# Mutating a minibinder against an archaeal CYTH domain-containing protein

The target is a CYTH domain-containing protein from Archaea.

Target sequence: MNIEIERRFFVNSLKFKDLIFEKSLQITQYYLDEYLYDDNILEINGQRITFGDTMFHQAKVWRLRKIADEFWLSGKSEKIDSIALEFEKKISENEYKEIKENLTVKPIKKTRHHWKNGEHLWEIDVFEEGLSPLIIAEIELENKDEDFEIPSWVEKEITNEKQWSNAQLFSKINP

Starting minibinder: SEELRREKLGEMLKLAAQFLAAGLITRAEYEAIAARLRAQAAAVRDDREIRELFNRFQREMGDLYMRIYPERQARGEIPQ

This is the structural model for those sequences.
Amino acid sequence: MNIEIERRFFVNSLKFKDLIFEKSLQITQYYLDEYLYDDNILEINGQRITFGDTMFHQAKVWRLRKIADEFWLSGKSEKIDSIALEFEKKISENEYKEIKENLTVKPIKKTRHHWKNGEHLWEIDVFEEGLSPLIIAEIELENKDEDFEIPSWVEKEITNEKQWSNAQLFSKINP
Amino acid sequence: SEELRREKLGEMLKLAAQFLAAGLITRAEYEAIAARLRAQAAAVRDDREIRELFNRFQREMGDLYMRIYPERQARGEIPQ
């Protein structure tokens, strides 16, 4: 379990083209509608995933994610401003495939670019398919009131605009 | 093992520090939690006890977080 302090912004697509990224990752993610907790076991679409050390009942949403060659389950609490409680577990490819097999929904597909600016890492998500040409940048902070430089390619802050959350974007492509 | 004790204590202290950095607890509350965690981690006898301590702390902090959200909603700081 971890605290995430994250601020989110729209991106100027013209200025974005000139950036040099440290790396880029292909992300496919699904939001899961049905899950049960039983002690340290999370049951999703008939799959039982054991989390040896952690209870997950504080998560409000669960995501099934493929990030490059890695497979993850990610749980997230309700947000308080820029703050969320996050639960992450790396899973096997077989666990991913078995959970995915019973899904009838379309995933969010995006390319995540890592852009470093001093001590701050920006994650710039270029959304694909039905969400193209949306670009959203995220910066993860160590402190709620931490100052950071606003890059010239950053536009409107959307941190607390729920319509631009990944959960709402997922709902938009799965009406 | 000593390695697991140090690892889990480090993870718990990091989570408490994150709650402080997020403004979810005060400095005084953080210091009390950190002191308690160090004493509890020093008292564990094996890997089972350190894992039990870790799981209890994760639940404690998750429950604390879940209490803060309704309090802020009641004050009109987040939508109903």

Every structure here is computed, and every verdict on binding is a prediction drawn from a modeled interface rather than a measurement.

## Trial 1: p.Arg59Glu, p.Asp63Glu, p.Tyr69Pro, p.Arg72Gln

On the binder's third helix, Arg59 rests against target Met55, Asp63 grazes target Gln58, and Tyr69 covers target Glu78 and Ile80. Binder Arg72 touches target Ile80 and forms a salt bridge with Asp81. Is binding gained or reduced with these four mutations?

Prediction: Reduced. The variant cannot be placed reliably on the target. Proline may distort the helix, but its effect cannot be separated from the charge changes. The starting design remains the incumbent, our best so far.

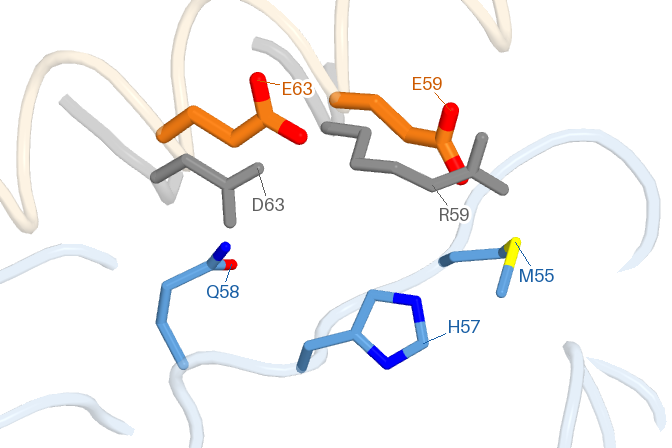
Mutations p.Arg59Glu and p.Asp63Glu, with old side chains gray, new ones orange, and target Met55, His57 and Gln58 blue. These views use one predicted model apiece and draw its polar contacts as dashes; the text counts only contacts that most of the models share.

## Trial 2: p.Arg59Leu

Now binder Arg59 alone changes, offering target Met55 a leucine. Which binds more strongly, variant or incumbent?

Prediction: The incumbent. No dependable bound arrangement emerges. Leucine sounds like a natural partner for methionine, but arginine's reach or charge may matter here.

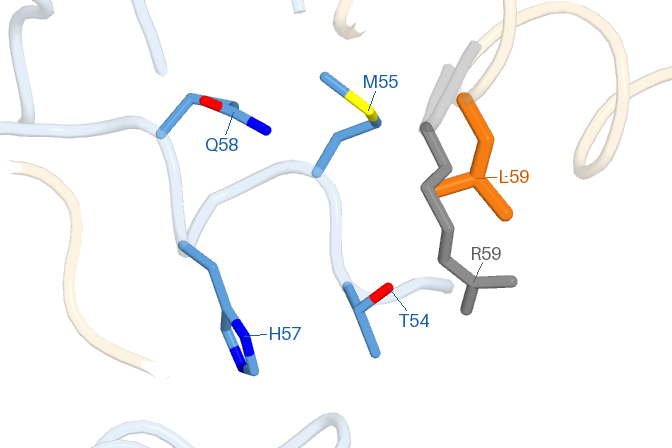
Mutation p.Arg59Leu with target Thr54, Met55, His57 and Gln58.

## Trial 3: p.Phe19Pro, p.Ala21Gly, p.Ala22Tyr, p.Leu24Phe

In the binder's first helix, Phe19 meets target Ile3, Ala21 meets target Asn143 and Lys144, and Ala22 nestles against target Ile5 and Ile83. Leu24, in the following loop, skims target Ile3, Ile80 and Ile83. Would mutating all four disrupt binding?

Prediction: Yes, severely. The model finds no convincing fit. Proline plausibly breaks the helix, while tyrosine may overfill a space suited to alanine, though neither is tested alone.

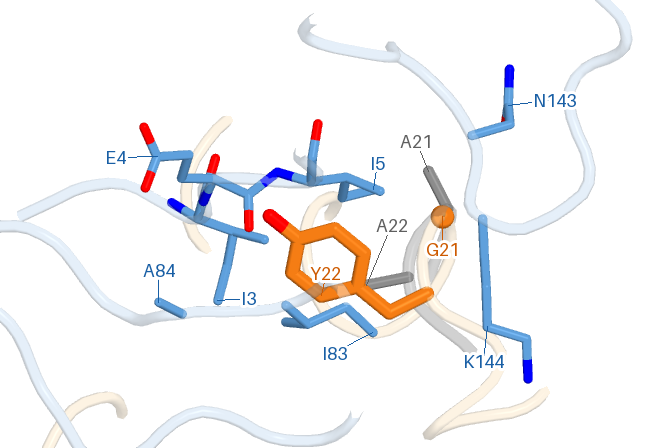
Mutations p.Ala22Tyr and p.Ala21Gly, overlaid on the earlier design's pose, with target Ile3, Glu4, Ile5, Ile83, Ala84, Asn143 and Lys144.

## Trial 4: p.Asn55Met, p.Tyr69Glu, p.Arg72Met, p.Glu77Asp

Binder Asn55 hardly reaches the target loop around Asp53, and binder Glu77 brushes target Asp81. Binder Tyr69 and Arg72 both lean on target Ile80, the arginine also pairing with target Asp81 near the positive Lys144. Do these mutations gain or reduce binding?

Prediction: Binding is gained, and all four enter the incumbent. Binder Met55 contacts target Asp53 and Met55. Binder Glu69 and Met72 keep hold of target Ile80, while binder Asp77 has no lasting partner. Better packing and less repulsion from target Lys144 may outweigh the lost salt bridge.

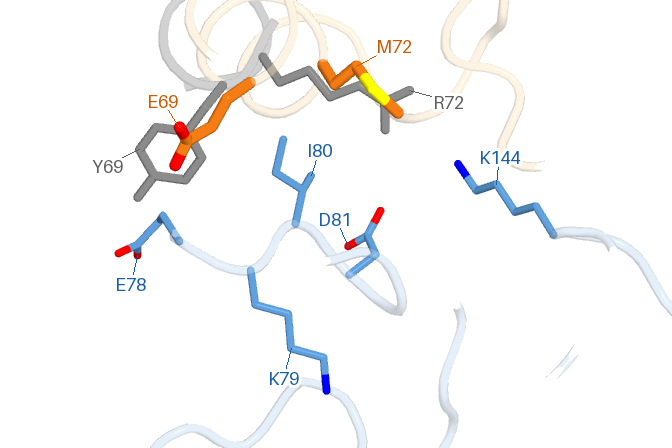
Mutations p.Tyr69Glu and p.Arg72Met with target Glu78, Lys79, Ile80, Asp81 and Lys144.

## Trial 5: p.Met55Asn

Suppose binder Met55, lying against target Asp53 and Met55, returns to asparagine. Which version binds more strongly?

Prediction: The incumbent. Asparagine reaches only target Asp53, which loses its salt bridges to binder Lys8 and Arg51 and its contact with binder Phe54. This reversal isolates a contribution from methionine, whose longer, nonpolar side chain probably steadies the whole patch.

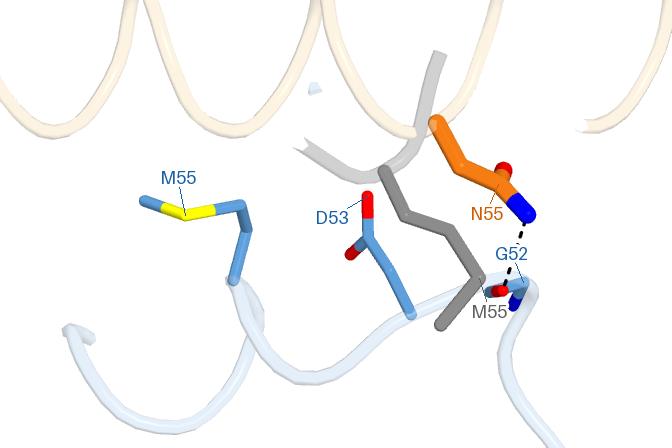
Mutation p.Met55Asn with target Gly52, Asp53 and Met55.

## Trial 6: p.Ala21Gly

Binder Ala21 touches target Asn143 and shares a backbone hydrogen bond with target Lys144. Would removing its methyl group disrupt binding?

Prediction: Yes, binding is weakened. Glycine keeps the hydrogen bond but loses target Asn143, and contacts shift elsewhere, including a parting of the two Met55 side chains. In this design, the methyl may help seat the helix.

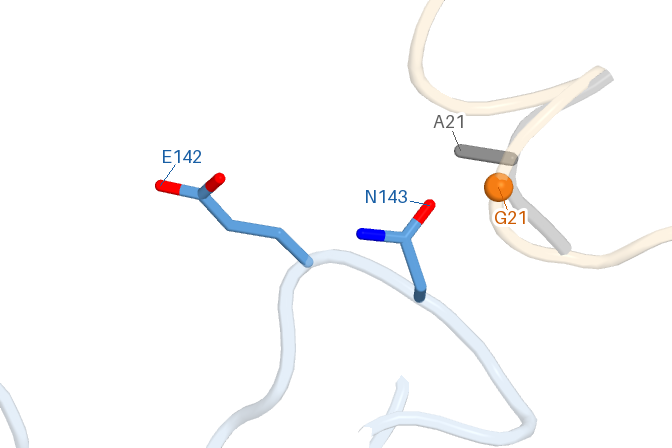
Mutation p.Ala21Gly with target Glu142 and Asn143.

## Trial 7: p.Pro70Arg

Pro70, in the binder's third helix, makes no sustained contact with the target. Is binding gained or reduced with arginine here?

Prediction: Gained, by a large margin, and the variant becomes the incumbent. Arg70 has no steady partner either, but binder Tyr65 picks up target Ile3 and Ala84, and binder Gln80 gains a backbone hydrogen bond to target Lys162. The benefit seems indirect: removing proline may let the helix present its other residues better.

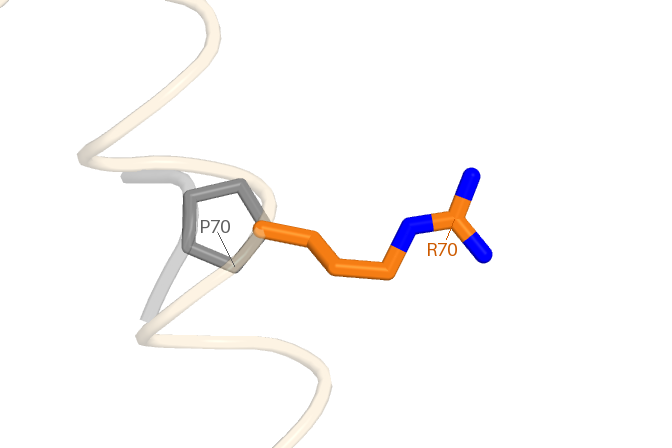
Mutation p.Pro70Arg, with no target residue near enough to draw.

## Trial 8: p.Tyr65Trp

Binder Tyr65 sits among target Ile3, Ser77, Ile80, Ala84 and Leu85, hydrogen bonding to Ser77 and the backbones of Glu78, Ile80 and Ile83. Rank tryptophan against the incumbent: which binds more strongly?

Prediction: The incumbent. Tryptophan preserves the packing but makes none of those hydrogen bonds, suggesting that this site favors tyrosine's hydroxyl over a larger ring.

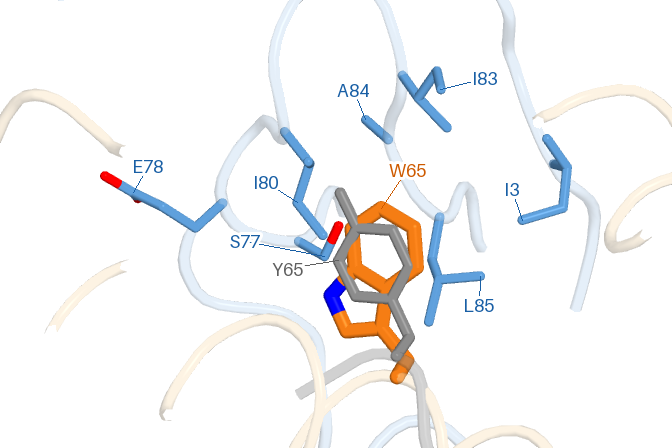
Mutation p.Tyr65Trp with target Ile3, Ser77, Glu78, Ile80, Ile83, Ala84 and Leu85.

## Trial 9: p.Leu15Ile, p.Arg59Glu, p.Glu69Asp, p.Gln80Tyr

Binder Leu15 contacts target Met1 and Asn2, Arg59 contacts target Met55, Glu69 contacts target Glu78 and Ile80, and Gln80 bonds to target Lys162. Would these mutations disrupt binding?

Prediction: Yes, binding suffers. Ile15 keeps only target Met1, Glu59 shifts to target His57, Asp69 keeps only target Ile80, and Tyr80 finds no regular partner. Several small losses may be adding up.

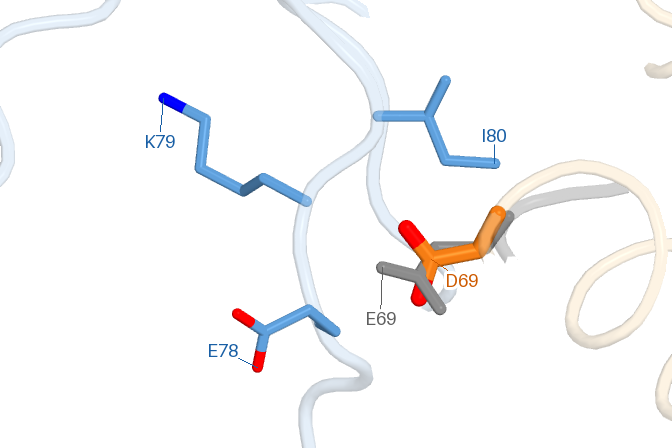
Mutation p.Glu69Asp with target Glu78, Lys79 and Ile80.

## Trial 10: p.Lys8Phe, p.Met55Asn, p.Tyr65Phe, p.Glu69Ala

Binder Lys8 forms a salt bridge with target Asp53, which binder Met55 also touches. Binder Tyr65 and Glu69 engage the target loop carrying Glu78 and Ile80. Is binding gained or reduced when all four change?

Prediction: Reduced. Phe8 forfeits the salt bridge, Phe65 the hydrogen bonds, and Ala69 the contact with target Glu78. New hydrogen bonds, including one from Asn55 to the backbone of target Asp53, apparently fail to compensate.

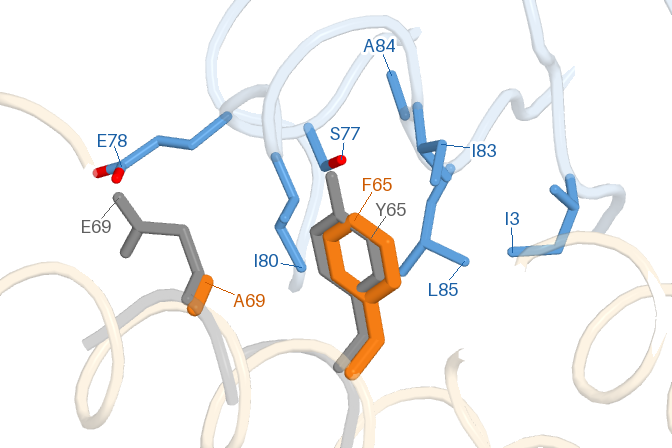
Mutations p.Tyr65Phe and p.Glu69Ala with target Ile3, Ser77, Glu78, Ile80, Ile83, Ala84 and Leu85.

## Trial 11: p.Ala21Gly

Binder Ala21 still meets target Asn143 and Lys144, but the incumbent now carries Arg70. Which binds more strongly this time, the glycine variant or the incumbent?

Prediction: Neither; they look equivalent, and alanine stays. Glycine again loses target Asn143 and keeps the backbone bond, but now the other contacts hold. Perhaps this interface better absorbs the loss of a methyl group.

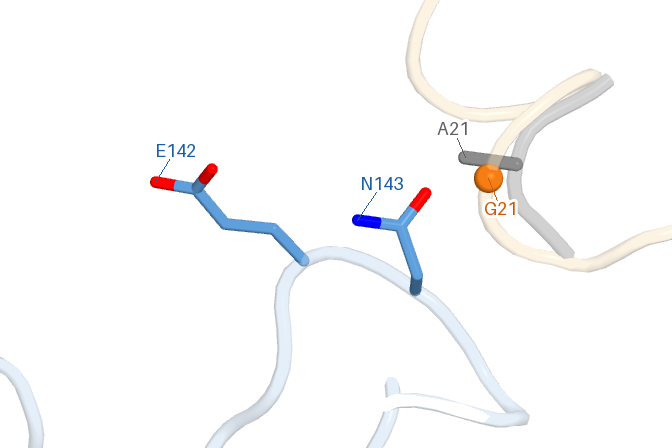
Mutation p.Ala21Gly beside target Glu142 and Asn143.

## Trial 12: p.Leu15Lys, p.Phe19Glu, p.Ala22Ser, p.Glu69Gln

Binder Leu15, Phe19 and Ala22 form a nonpolar stripe facing target Met1, Asn2, Ile3, Ile5 and Ile83, while binder Glu69 adjoins target Glu78 and Ile80. Would these replacements disrupt binding?

Prediction: Yes, and badly. The binder's placement becomes uncertain. A likely cause is the cost of stripping water from charged and polar groups to set them against a largely hydrophobic surface.

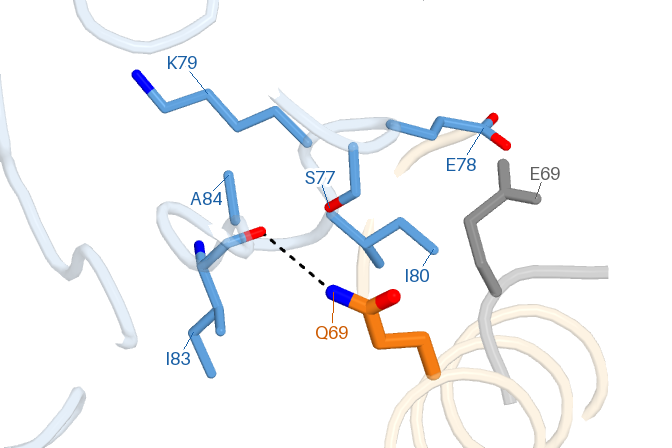
Mutation p.Glu69Gln with target Ser77, Glu78, Lys79, Ile80, Ile83 and Ala84.

## Trial 13: p.Gly62Ala, p.Tyr65Phe, p.Glu69Leu, p.Met72Arg

Binder Gly62 lightly brushes target Met1, Gln58 and Leu85. Binder Tyr65, Glu69 and Met72 surround target Ile80, with the tyrosine hydrogen bonding to that loop. Does this combination gain or reduce binding?

Prediction: Binding is reduced. Ala62 settles against target Met1 and Gln58, and Leu69 against target Glu78 and Ile80. However, Phe65 lacks the hydrogen bonds, and Arg72 brings positive charge near target Lys144. Either could explain the decline.

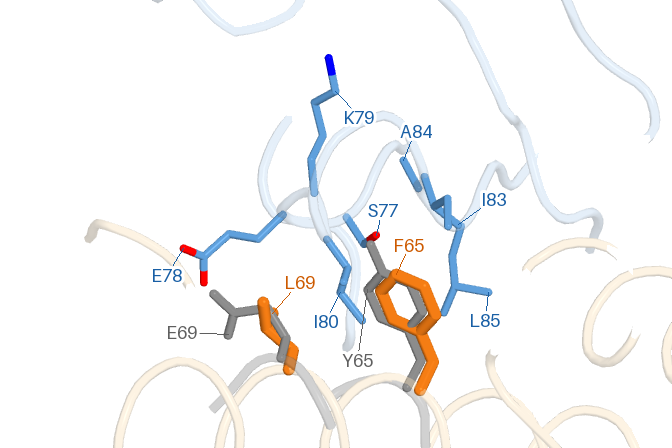
Mutations p.Tyr65Phe and p.Glu69Leu with target Ser77, Glu78, Lys79, Ile80, Ile83, Ala84 and Leu85.

## Trial 14: p.Gln18Arg

Gln18, on the binder's first helix, lies along target Asn2 and Ile3 and hydrogen bonds to the latter's backbone. Rank arginine against the incumbent: which binds more strongly?

Prediction: Neither stands out, so glutamine remains. Arginine keeps the bond to target Ile3, adds bonds to the backbones of target Leu141 and Glu142, and forms a salt bridge with Glu142. The cost of ordering and desolvating a long, charged side chain may cancel these gains.

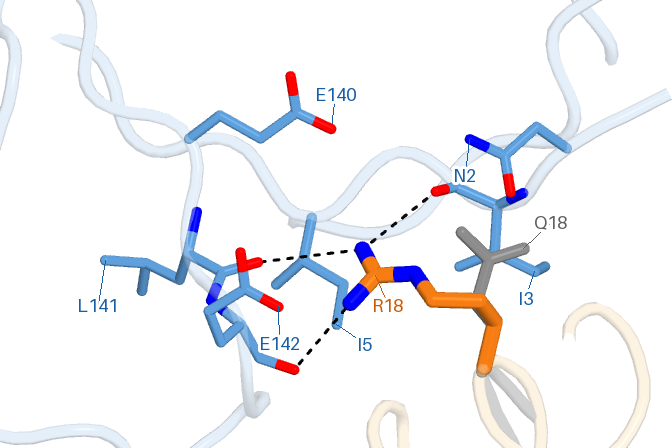
Mutation p.Gln18Arg with target Asn2, Ile3, Ile5, Glu140, Leu141 and Glu142.

## Trial 15: p.Ala21Val

Consider binder Ala21 again, beside target Asn143 and Lys144. Would enlarging it to valine disrupt binding?

Prediction: Yes, binding is impaired. Valine makes the same contacts, so they do not explain the result. Its branched side chain may simply suit the helix less well.

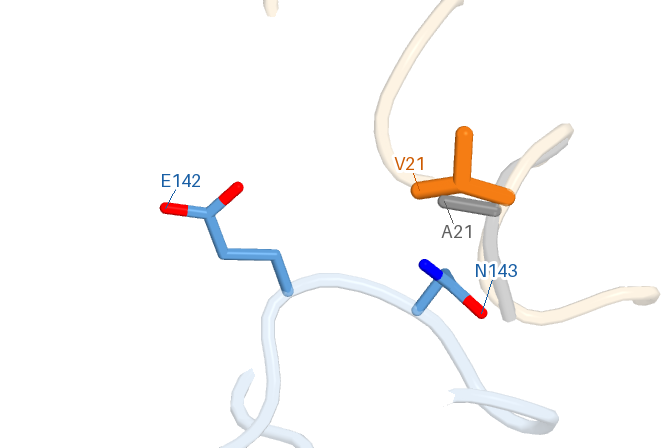
Mutation p.Ala21Val with target Glu142 and Asn143.

## Trial 16: p.Ile78Tyr

Ile78, in the binder's tail, rests on target Ile80. Is binding gained or reduced with tyrosine?

Prediction: Neither; it is about unchanged, and the incumbent stands. Tyr78 only grazes target Asp81, and binder Gln80 loses its bond to target Lys162. These tail contacts probably contribute little.

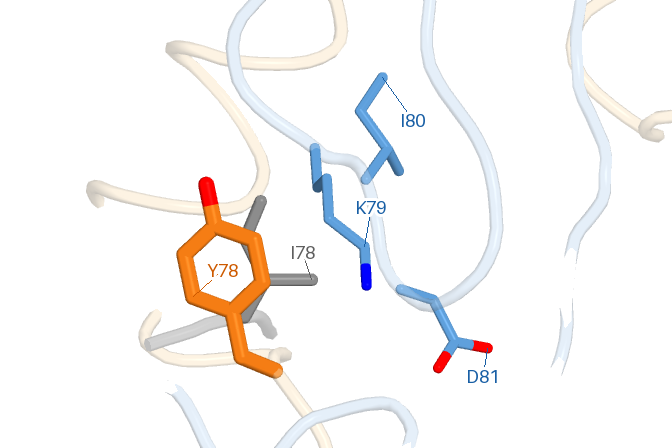
Mutation p.Ile78Tyr with target Lys79, Ile80 and Asp81.

## Trial 17: p.Glu69Leu

Binder Glu69 lies against target Ile80 and the similarly charged Glu78. With leucine as the only change, which binds more strongly, variant or incumbent?

Prediction: The variant appears stronger and becomes the incumbent. Leucine keeps both contacts, and binder Gln73 gains a hydrogen bond to target Glu78. Removing repulsion while preserving packing is the likely reason. In trial 13, the accompanying mutations presumably masked this benefit.

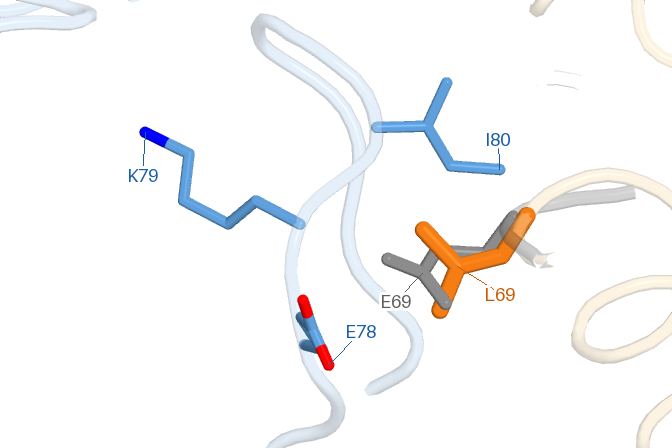
Mutation p.Glu69Leu with target Glu78, Lys79 and Ile80.

## Trial 18: p.Leu15Lys

Binder Leu15 presses against target Met1. Would lysine alone disrupt binding?

Prediction: Yes, drastically. No trustworthy complex emerges. Lysine's charge probably fits poorly in this nonpolar contact, and may account for much of the loss in trial 12.

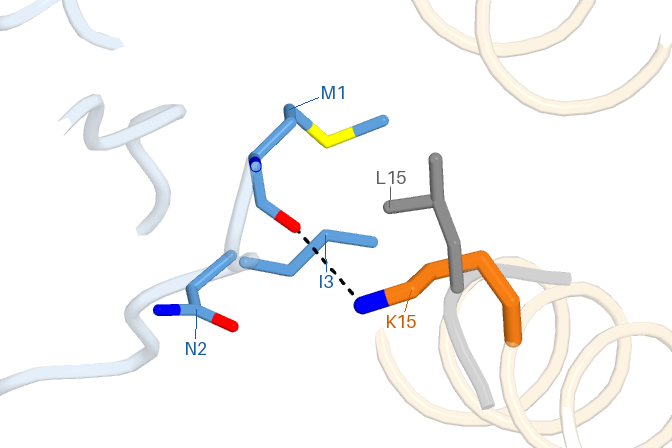
Mutation p.Leu15Lys with target Met1, Asn2 and Ile3.

## What does this target want from a binder?

The best design carries p.Asn55Met, p.Tyr69Leu, p.Pro70Arg, p.Arg72Met and p.Glu77Asp. Its interface is modeled with confidence, and its predicted binding is far better than that of the starting design.

Final sequence: SEELRREKLGEMLKLAAQFLAAGLITRAEYEAIAARLRAQAAAVRDDREIRELFMRFQREMGDLYMRILREMQARGDIPQ

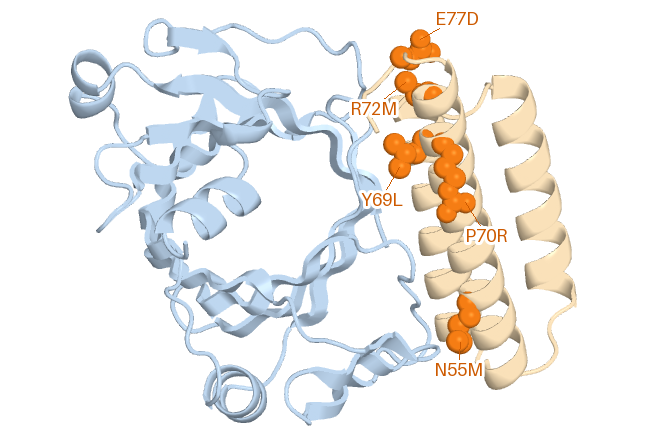
The final complex, with the target pale blue, the binder pale orange, and side chains that differ from the start as orange spheres.

On the binder's first helix, the predictions favor a nonpolar face of Leu15, Phe19 and Ala22 against target Met1, Ile3, Ile5, Ile83 and Leu85, although only Leu15 is tested alone. Binder position 18 can bond to the target backbone with glutamine or arginine, and alanine is the most dependable choice at 21.

On the third helix, they favor Tyr65, whose ring packs while its hydroxyl can bond to the target loop around Ser77. Uncharged Leu69 and Met72 suit target Ile80. Binder Met55 and Arg59 cover the patch at target Asp53 and Met55, supported by salt bridges from binder Lys8 and Arg51. Arginine is strongly preferred to proline at binder position 70, even without a direct contact.

The predictions argue against charging the nonpolar face, putting proline in the contacting helices, giving up the hydroxyl at binder position 65, or placing an acid beside target Glu78.